# Tuning a nanobody against an ArsR family regulator

The target was an ArsR family transcriptional regulator from the Terrabacteria group, or possibly one domain of it. The site was a largely helical surface bordered by strands and loops, and the binder was a nanobody. Every structure and binding effect here came from computation, not measurement.

Target sequence: MDTTTFSALSEPTRLRIVELLLDGSLTVGDIADRLHIRQPQASKHLRTLLESGLVEVQAAANRRHYKLRPEPLQAMDAWLDDYRKMWEGRYDKLDDYLQQLKEREHQQNDNLGGMSSGEQNDV

Starting nanobody: QVQLVESGGGLAKPGGSLRLSCVATGTIRNIIAVGWYRQAPGKDRELVAEIFGKSVINYADSVKGRFTISRDDAKNAVYLQMSDLKSEDTAVYYCNIRTYYEVPDGLDTYNYWGQGTRVTVSS

Backbone model:
Amino acid sequence: MDTTTFSALSEPTRLRIVELLLDGSLTVGDIADRLHIRQPQASKHLRTLLESGLVEVQAAANRRHYKLRPEPLQAMDAWLDDYRKMWEGRYDKLDDYLQQLKEREHQQNDNLGGMSSGEQNDV
Amino acid sequence: QVQLVESGGGLAKPGGSLRLSCVATGTIRNIIAVGWYRQAPGKDRELVAEIFGKSVINYADSVKGRFTISRDDAKNAVYLQMSDLKSEDTAVYYCNIRTYYEVPDGLDTYNYWGQGTRVTVSS
């Protein structure tokens, strides 16, 4: 998993840009207007998103539109999926260990209960 | 002014290896991505591999696990290590460097292309 994608998304304005682009492509002016920032600020963030591979430029209606590239987000999703599967396996091993502890505890209680409780309860 | 010069193509047998090199003859600024594309006879040019920024890598599904892209910024070079070659890999391979530049309404892109190096895998 490449940390460049995480670094690009860790800045709040760039995360908001990516969220806006989920619904389709936008011009730099549209992005700036929706985020209430000036166009030079939006362009600076778009440059970082271009260099990270998260967005691409497309010509539409004689304007430059920016749209998401899905590949970096798909890679992040795949990484998270592998991590979740690994932790699910660890929970299964922990659960097995806890069952073993319960069985050992039950055996110890039966032995002590039979010796102690029987003698005390006679009285 | 800037030229991309590919080398390392040629004939290979199935299962063989080749290493493609691409060297730029001048200074290129504002690089978004470097990469390799290929065009087989009768087909459109398609992406093989690309690096965004320093290290965000994308491979076509057909070459994952067999091909490795790398770059050497000190030499202005891009490489493609091709292993486990198949007849389907037969194509002309083109080096690509994508850059950005400022325009009044944002950023646009420009692509530098090499003239291509032929790879033939006979089976």
């Amino acid at each position: 998993m490449d940390t460049t994608t995480f670094s690009a998304l860790s800045e709040p304005t760039r995360l908001r840009i990516v969220e806006l682009l989920l619904d389709g492509s936008l011009t730099v002016g549209d992005i700036a207007d929706r985020l209430h920032i000036r166009q030079p600020q939006a362009s600076k963030h778009l440059r970082t998103l271009l260099e990270s591979g998260l967005v691409e430029v497309q010509a539409a209606a004689n304007r430059r539109h920016y749209k998401l590239r899905p590949e970096p987000l798909q890679a992040m999703d795949a990484w998270l999926d592998d991590y979740r599967k690994m932790w699910e396996g660890r929970y299964d091993k922990l659960d097995d260990y806890l069952q073993q502890l319960k069985e050992r505890e039950h055996q110890q209680n039966d032995n002590l209960g039979g010796m102690s409780s029987g003698e005390q309860n006679d009285v | 002014q800037v030229q991309l010069v590919e080398s390392g193509g040629g004939l290979a047998k199935p299962g063989g290896s080749l290493r493609l090199s691409c060297v730029a003859t001048g200074t290129i600024r504002n690089i978004i991505a470097v990469g390799w594309y290929r065009q087989a006879p009768g087909k459109d040019r398609e992406l093989v591999a690309e690096i965004f920024g320093k290290s965000v890598i994308n491979y076509a599904d057909s070459v994952k696990g067999r091909f490795t892209i790398s770059r050497d910024d000190a030499k202005n070079a891009v490489y493609l290590q091709m292993s486990d070659l198949k007849s389907e890999d037969t194509a002309v391979y083109y080096c690509n460097i994508r850059t950005y530049y400022e325009v009044p309404d944002g950023l646009d892109t420009y692509n530098y292309w090499g003239q291509g190096t032929r790879v033939t895998v006979s089976s």

Numbering runs sequentially along each chain, without an antibody scheme. The nanobody's CDR2 loop lay near the target's N-terminus, Glu51 and Arg69, while CDR3 reached toward target Arg47, Leu50 and Arg64. All substitutions were in the binder, and each candidate was built from and compared with the best design so far.

## I32L, Y101A and D108R

Binder Ile32 rested against target Leu50, Tyr101 had no steady partner, and Asp108 formed a salt bridge with target Arg64. Carrying I32L, Y101A and D108R, the binder was predicted to attach far less firmly.

No reliable pose emerged. Putting arginine opposite arginine probably introduced repulsion, though the other substitutions may have contributed.

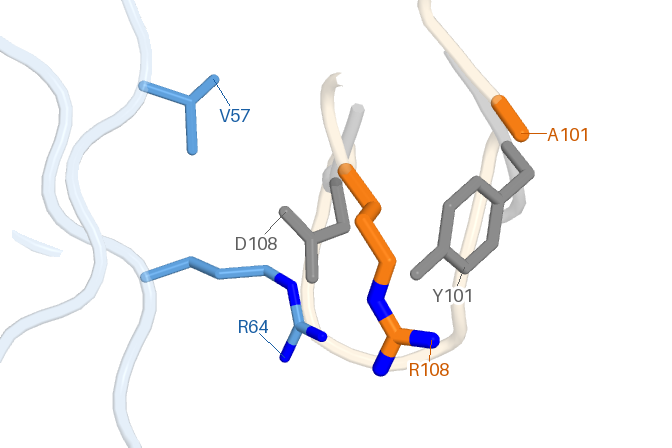
D108R and Y101A near target Val57 and Arg64, with old side chains gray, new ones orange and target residues blue. These views use one predicted model apiece and draw its polar contacts as dashes; the discussion ignores those that don't recur across predictions.

## S55M, Y100H and G106P

Binder Ser55 hydrogen-bonded to target Asp2, Tyr100 lay against target Arg47 and Glu51, and Gly106 only grazed the surface. S55M, Y100H and G106P left the predicted hold much looser.

The binder could not be placed with confidence. Methionine lacks serine's hydroxyl and proline restricts a loop, so several causes were plausible.

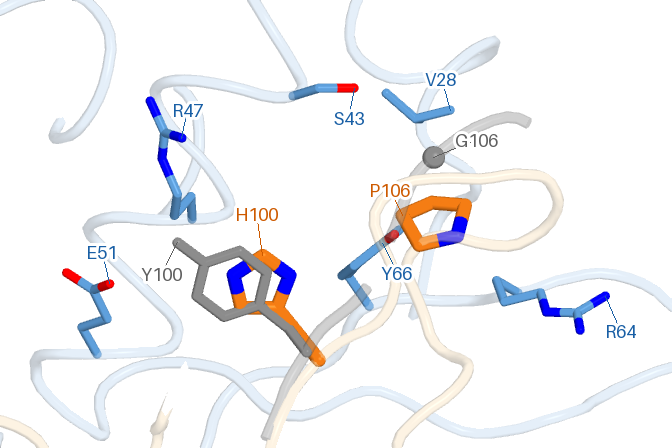
Y100H and G106P, laid onto the earlier design's pose, near target Val28, Arg47, Glu51 and Tyr66.

## Y100F

Y100F removed just the hydroxyl from the binder ring that met target Arg47 and Glu51. The variant's affinity was estimated to be far lower.

Its placement was uncertain. The starting contacts did not explain so large an effect, but a polar group may suit this charged neighborhood.

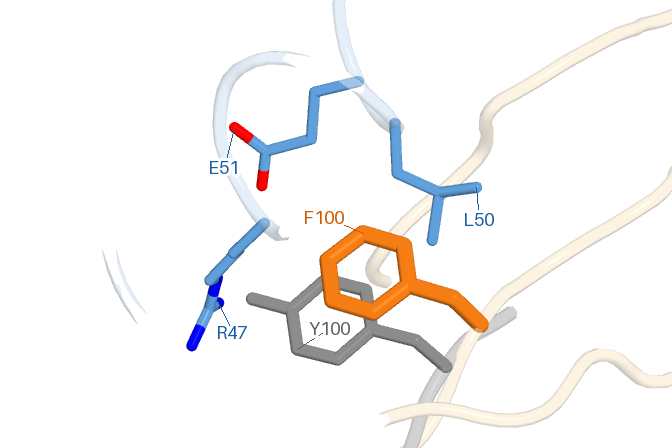
Y100F beside target Arg47, Leu50 and Glu51.

## G53A, Y100K and T109E

Binder Gly53 shared a backbone hydrogen bond with target Glu51, Tyr100 met target Arg47 and Glu51, and Thr109 touched target Val57. With G53A, Y100K and T109E, the modelled attachment was much weaker.

No dependable complex formed. Losing the ring, or placing a charge by the nonpolar target Val57, could have been responsible.

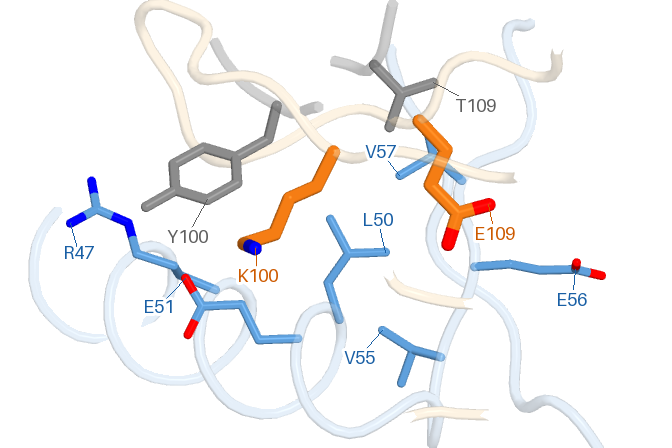
Y100K and T109E near target Arg47, Glu51 and Val57.

## F52Y, V103D and G106L

Binder Phe52 covered target Ser52, Gly53 and Arg69. Binder Val103 brushed target Arg64, and Gly106 skimmed target Val28, Ser43 and Tyr66. F52Y, V103D and G106L greatly loosened the computed hold.

Without a trustworthy pose, the cause remained unclear.

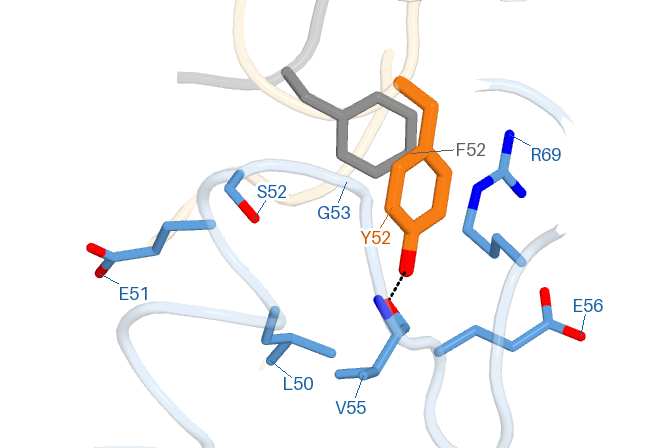
F52Y near target Ser52, Gly53 and Arg69.

## F52L

F52L put a smaller, branched side chain where the binder's ring had covered target Ser52, Gly53 and Arg69. Estimated affinity was higher, making this the best design so far.

Leu52 leaned on target Arg69 and Glu71. Binder Ile32 gained contact with target Glu51, and binder Val56 moved from target Thr4 to Pro72. CDR2 seemed to have reseated, although the contacts did not clearly explain the gain: binder Gly53 lost its backbone bond, and binder Glu50 neared the like-charged target Glu71.

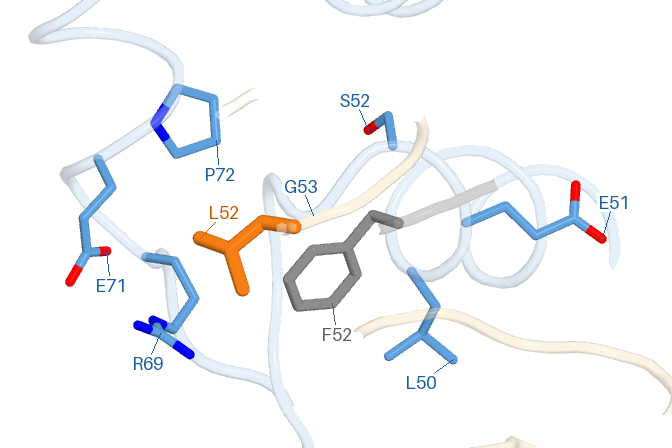
F52L among target Ser52, Gly53, Arg69 and Glu71.

## G53V, V56N and L107D

Binder Gly53 now only brushed the target, and Val56 touched target Glu71 and Pro72. Binder Leu107 nestled among target Leu46, Arg47, Leu50 and Tyr66. Carrying G53V, V56N and L107D, the binder was expected to attach far less firmly.

Asn56 hydrogen-bonded to target Asp2 and Thr5, and Asp107 paired with target Arg47. However, Val53 found no steady partner, and binder Leu52 left target Arg69 and Glu71. The new polar contacts may have come at the expense of CDR2's fit.

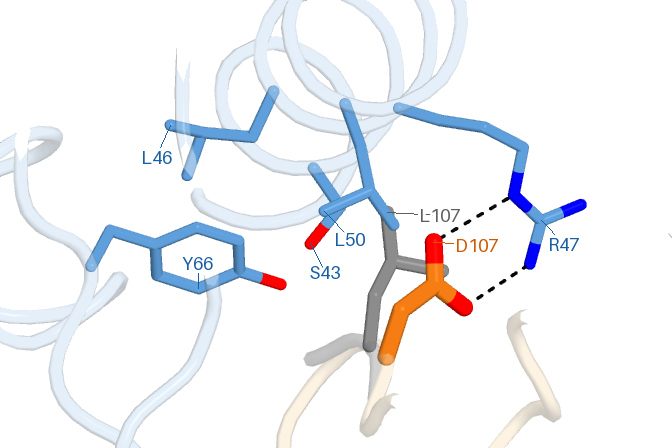
L107D among target Leu46, Arg47, Leu50 and Tyr66.

## I32L, L52D and L107I

Binder Ile32 touched target Leu50 and Glu51, Leu52 met target Arg69 and Glu71, and Leu107 sat between target Leu46, Arg47, Leu50 and Tyr66. I32L, L52D and L107I left the predicted hold much looser.

The pose was unresolved. Aspartate near target Glu71 was one suspect, but reshaping two hydrophobic contacts might also have mattered.

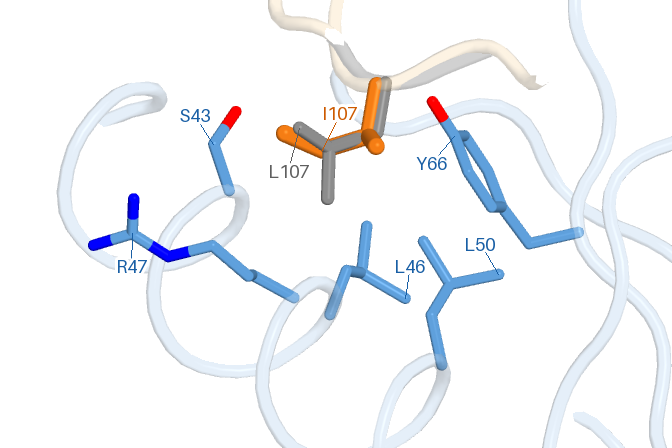
L107I beside target Leu46, Arg47, Leu50 and Tyr66.

## L52W, S55K and D105E

Binder Leu52 lay on target Arg69 and Glu71, Ser55 bonded to target Asp2, and Asp105 paired with target Arg63. Affinity with L52W, S55K and D105E was estimated to be far lower.

No convincing arrangement appeared. All three side chains grew, so crowding was possible.

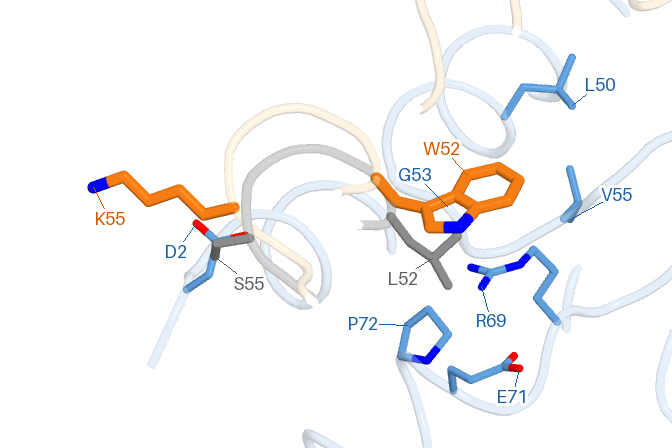
L52W and S55K near target Asp2, Arg69 and Glu71.

## L52F, K54L and S55G

Binder Leu52 contacted target Arg69 and Glu71, Lys54 grazed target Asp2 and Thr4, and Ser55 bonded to target Asp2. Carrying L52F, K54L and S55G, the binder was predicted to attach far more firmly, and it became the best design so far.

The restored Phe52 again covered target Ser52, Gly53 and Arg69. Leu54 settled against target Thr4, Glu51 and Ser52, with its backbone bonding to the first two. Binder Gly53 regained its bond to target Glu51, while Gly55 hardly touched anything.

Only K54L and S55G distinguished this design from the start. Leucine probably supplied packing while glycine let the loop turn closely against the target, but their effects were not separated.

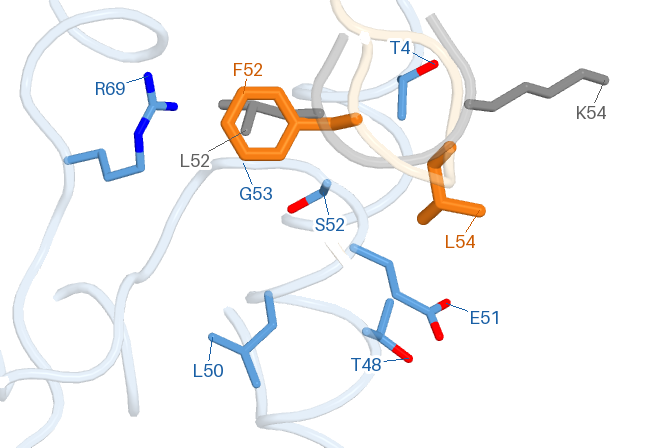
L52F and K54L, with the old binder laid onto the new pose, near target Thr4, Glu51, Ser52 and Arg69.

## L107D

Binder Leu107 lay among target Leu46, Arg47, Leu50 and Tyr66, and its backbone bonded to that tyrosine. L107D alone left the predicted hold about as it was, and it was not kept.

Asp107 formed a salt bridge with target Arg47 but gave up the other partners. The charge pair apparently just offset those losses.

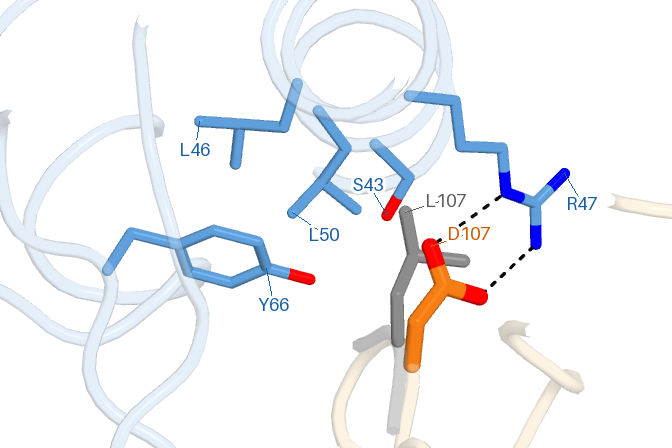
L107D near target Arg47, Leu50 and Tyr66.

## G53V, V56N and V103I

Binder Gly53 held its backbone bond to target Glu51, Val56 touched target Asp2 and Thr4, and Val103 had no steady contact. With G53V, V56N and V103I, estimated affinity was higher, and this became the best design so far.

Val53 kept the bond and added side-chain contact with target Glu51. Asn56 hydrogen-bonded to target Thr5 and the backbone of target Ser52, and Ile103 reached target Arg64. These gains seemed to outweigh some packing lost by binder Leu54 and Leu107.

G53V and V56N had earlier been part of a poor candidate, so their value may have depended on the surrounding loop.

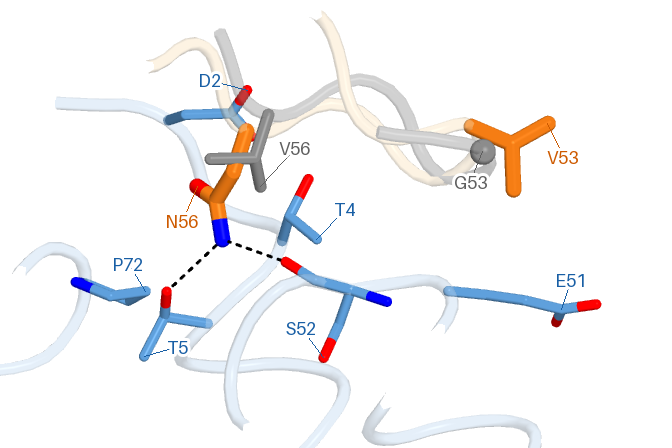
V56N and G53V near target Thr4, Thr5, Glu51 and Ser52.

## I32V, E50Y and V53W

Binder Ile32 touched target Leu50, Glu50 formed a salt bridge with target Arg69, and Val53 lay against target Glu51. Carrying I32V, E50Y and V53W, the binder was expected to attach less firmly.

Val32 and Trp53 kept their predecessors' partners, but Tyr50 had none. The missing salt bridge was the likeliest cause.

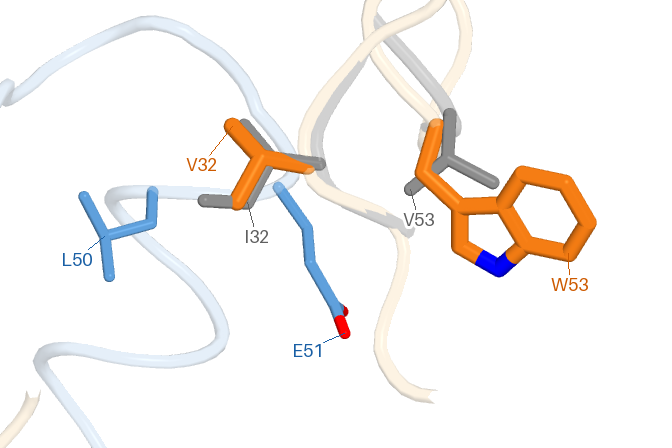
I32V and V53W beside target Leu50 and Glu51.

## N56L, N58H and D108W

Binder Asn56 bonded to target Thr5 and Ser52, Asn58 grazed target Arg69 and Glu71, and Asp108 paired with target Arg64. N56L, N58H and D108W left the modelled hold looser.

Leu56 spread over target Asp2, Thr4, Gly53 and Pro72, His58 met target Glu71, and Trp108 lay on target Arg64. The extra packing apparently could not replace the hydrogen bonds and salt bridge.

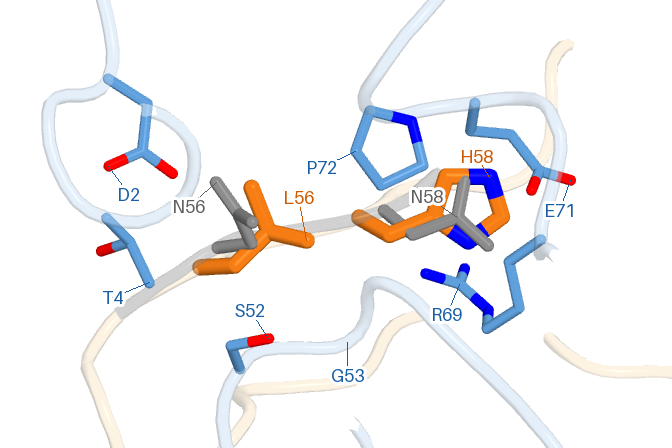
N56L and N58H near target Thr4, Ser52, Glu71 and Pro72.

## E50D, F52W and I103V

Binder Glu50 paired with target Arg69, Phe52 covered target Ser52, Gly53 and Arg69, and Ile103 touched target Arg64. Affinity with E50D, F52W and I103V was estimated to be far lower.

Asp50 lost the salt bridge, probably because it was too short, and Val103 only brushed target Arg64. Trp52 kept the same partners, but binder Tyr100 lost target Glu51 and binder Glu102 lost target Arg47, suggesting a wider shift.

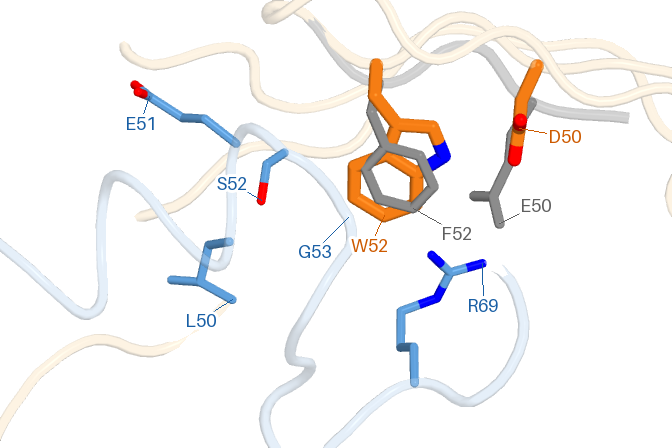
F52W and E50D near target Ser52, Gly53 and Arg69.

## Y100W

Binder Tyr100 lay against target Arg47 and Glu51, and by now also hydrogen-bonded to that glutamate. Carrying Y100W, the binder was predicted to attach with about equal firmness, so tyrosine stayed.

Trp100 preserved those contacts, although binder Glu102 lost its salt bridge. Tryptophan, like tyrosine, is a large ring that can donate a hydrogen bond, which may explain why it was tolerated when phenylalanine earlier was not.

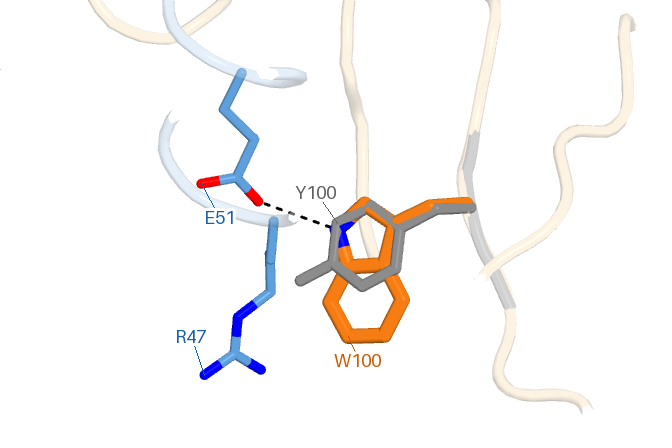
Y100W beside target Arg47 and Glu51.

## E102D

Binder Glu102 formed a salt bridge with target Arg47. E102D left the computed hold essentially unchanged and was not carried forward.

Asp102 maintained the bridge, suggesting that either acid could reach this arginine.

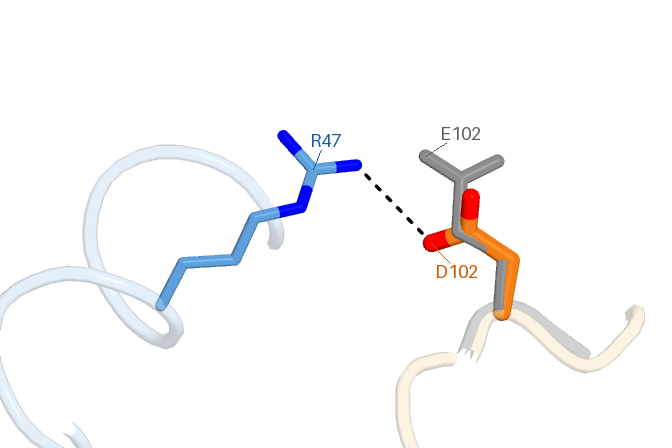
E102D beside target Arg47.

## F52R, G55K and N56K

Binder Phe52 covered target Ser52, Gly53 and Arg69, Gly55 skimmed target Asp2 and Thr4, and Asn56 bonded to target Thr5 and Ser52. Affinity with F52R, G55K and N56K was estimated to be far lower.

The binder had no credible placement. Three long, positive side chains may have crowded the loop and repelled target Arg69.

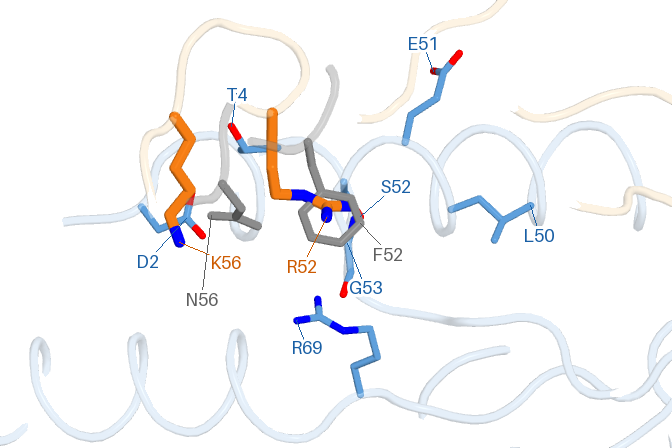
F52R and N56K near target Thr4, Ser52 and Arg69.

## What this target wants from a binder

The best design overall carried G53V, K54L, S55G, V56N and V103I. It was predicted to bind far more strongly than the start, with a confidently modelled interface.

Final nanobody: QVQLVESGGGLAKPGGSLRLSCVATGTIRNIIAVGWYRQAPGKDRELVAEIFVLGNINYADSVKGRFTISRDDAKNAVYLQMSDLKSEDTAVYYCNIRTYYEIPDGLDTYNYWGQGTRVTVSS

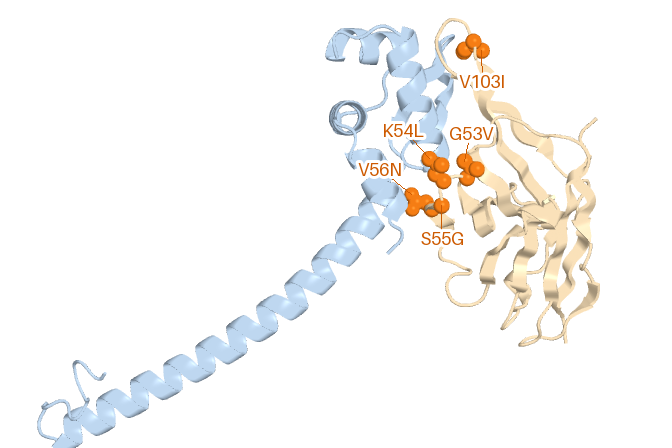
The final complex, with the target pale blue, the binder pale orange and side chains that differ from the start as orange spheres.

In CDR2, the predictions favored a close fit to target Thr4, Glu51 and Ser52. Binder Val53 and Leu54 combined hydrophobic side chains with backbone hydrogen bonds, followed by a flexible Gly55 and a polar Asn56. Binder position 52 suited phenylalanine or leucine, depending on the loop's setting.

They also favored acids opposite the target's arginines: binder Glu50 with Arg69, Glu102 with Arg47, Asp105 with Arg63 and Asp108 with Arg64. Position 102 accepted aspartate, whereas position 50 seemed to need glutamate's reach.

Binder position 100 did best with tyrosine or tryptophan. Binder Ile32 and Leu107 covered target Leu50, Ile103 met target Arg64, and Thr109 touched target Val57, though aspartate was an even trade at 107.

The clearest thing to avoid was phenylalanine at binder position 100. The predictions also discouraged placing positive charges near the target's arginines, filling position 55 with long side chains, and exchanging polar bonds for bulk, although those lessons came from combined substitutions and were less certain.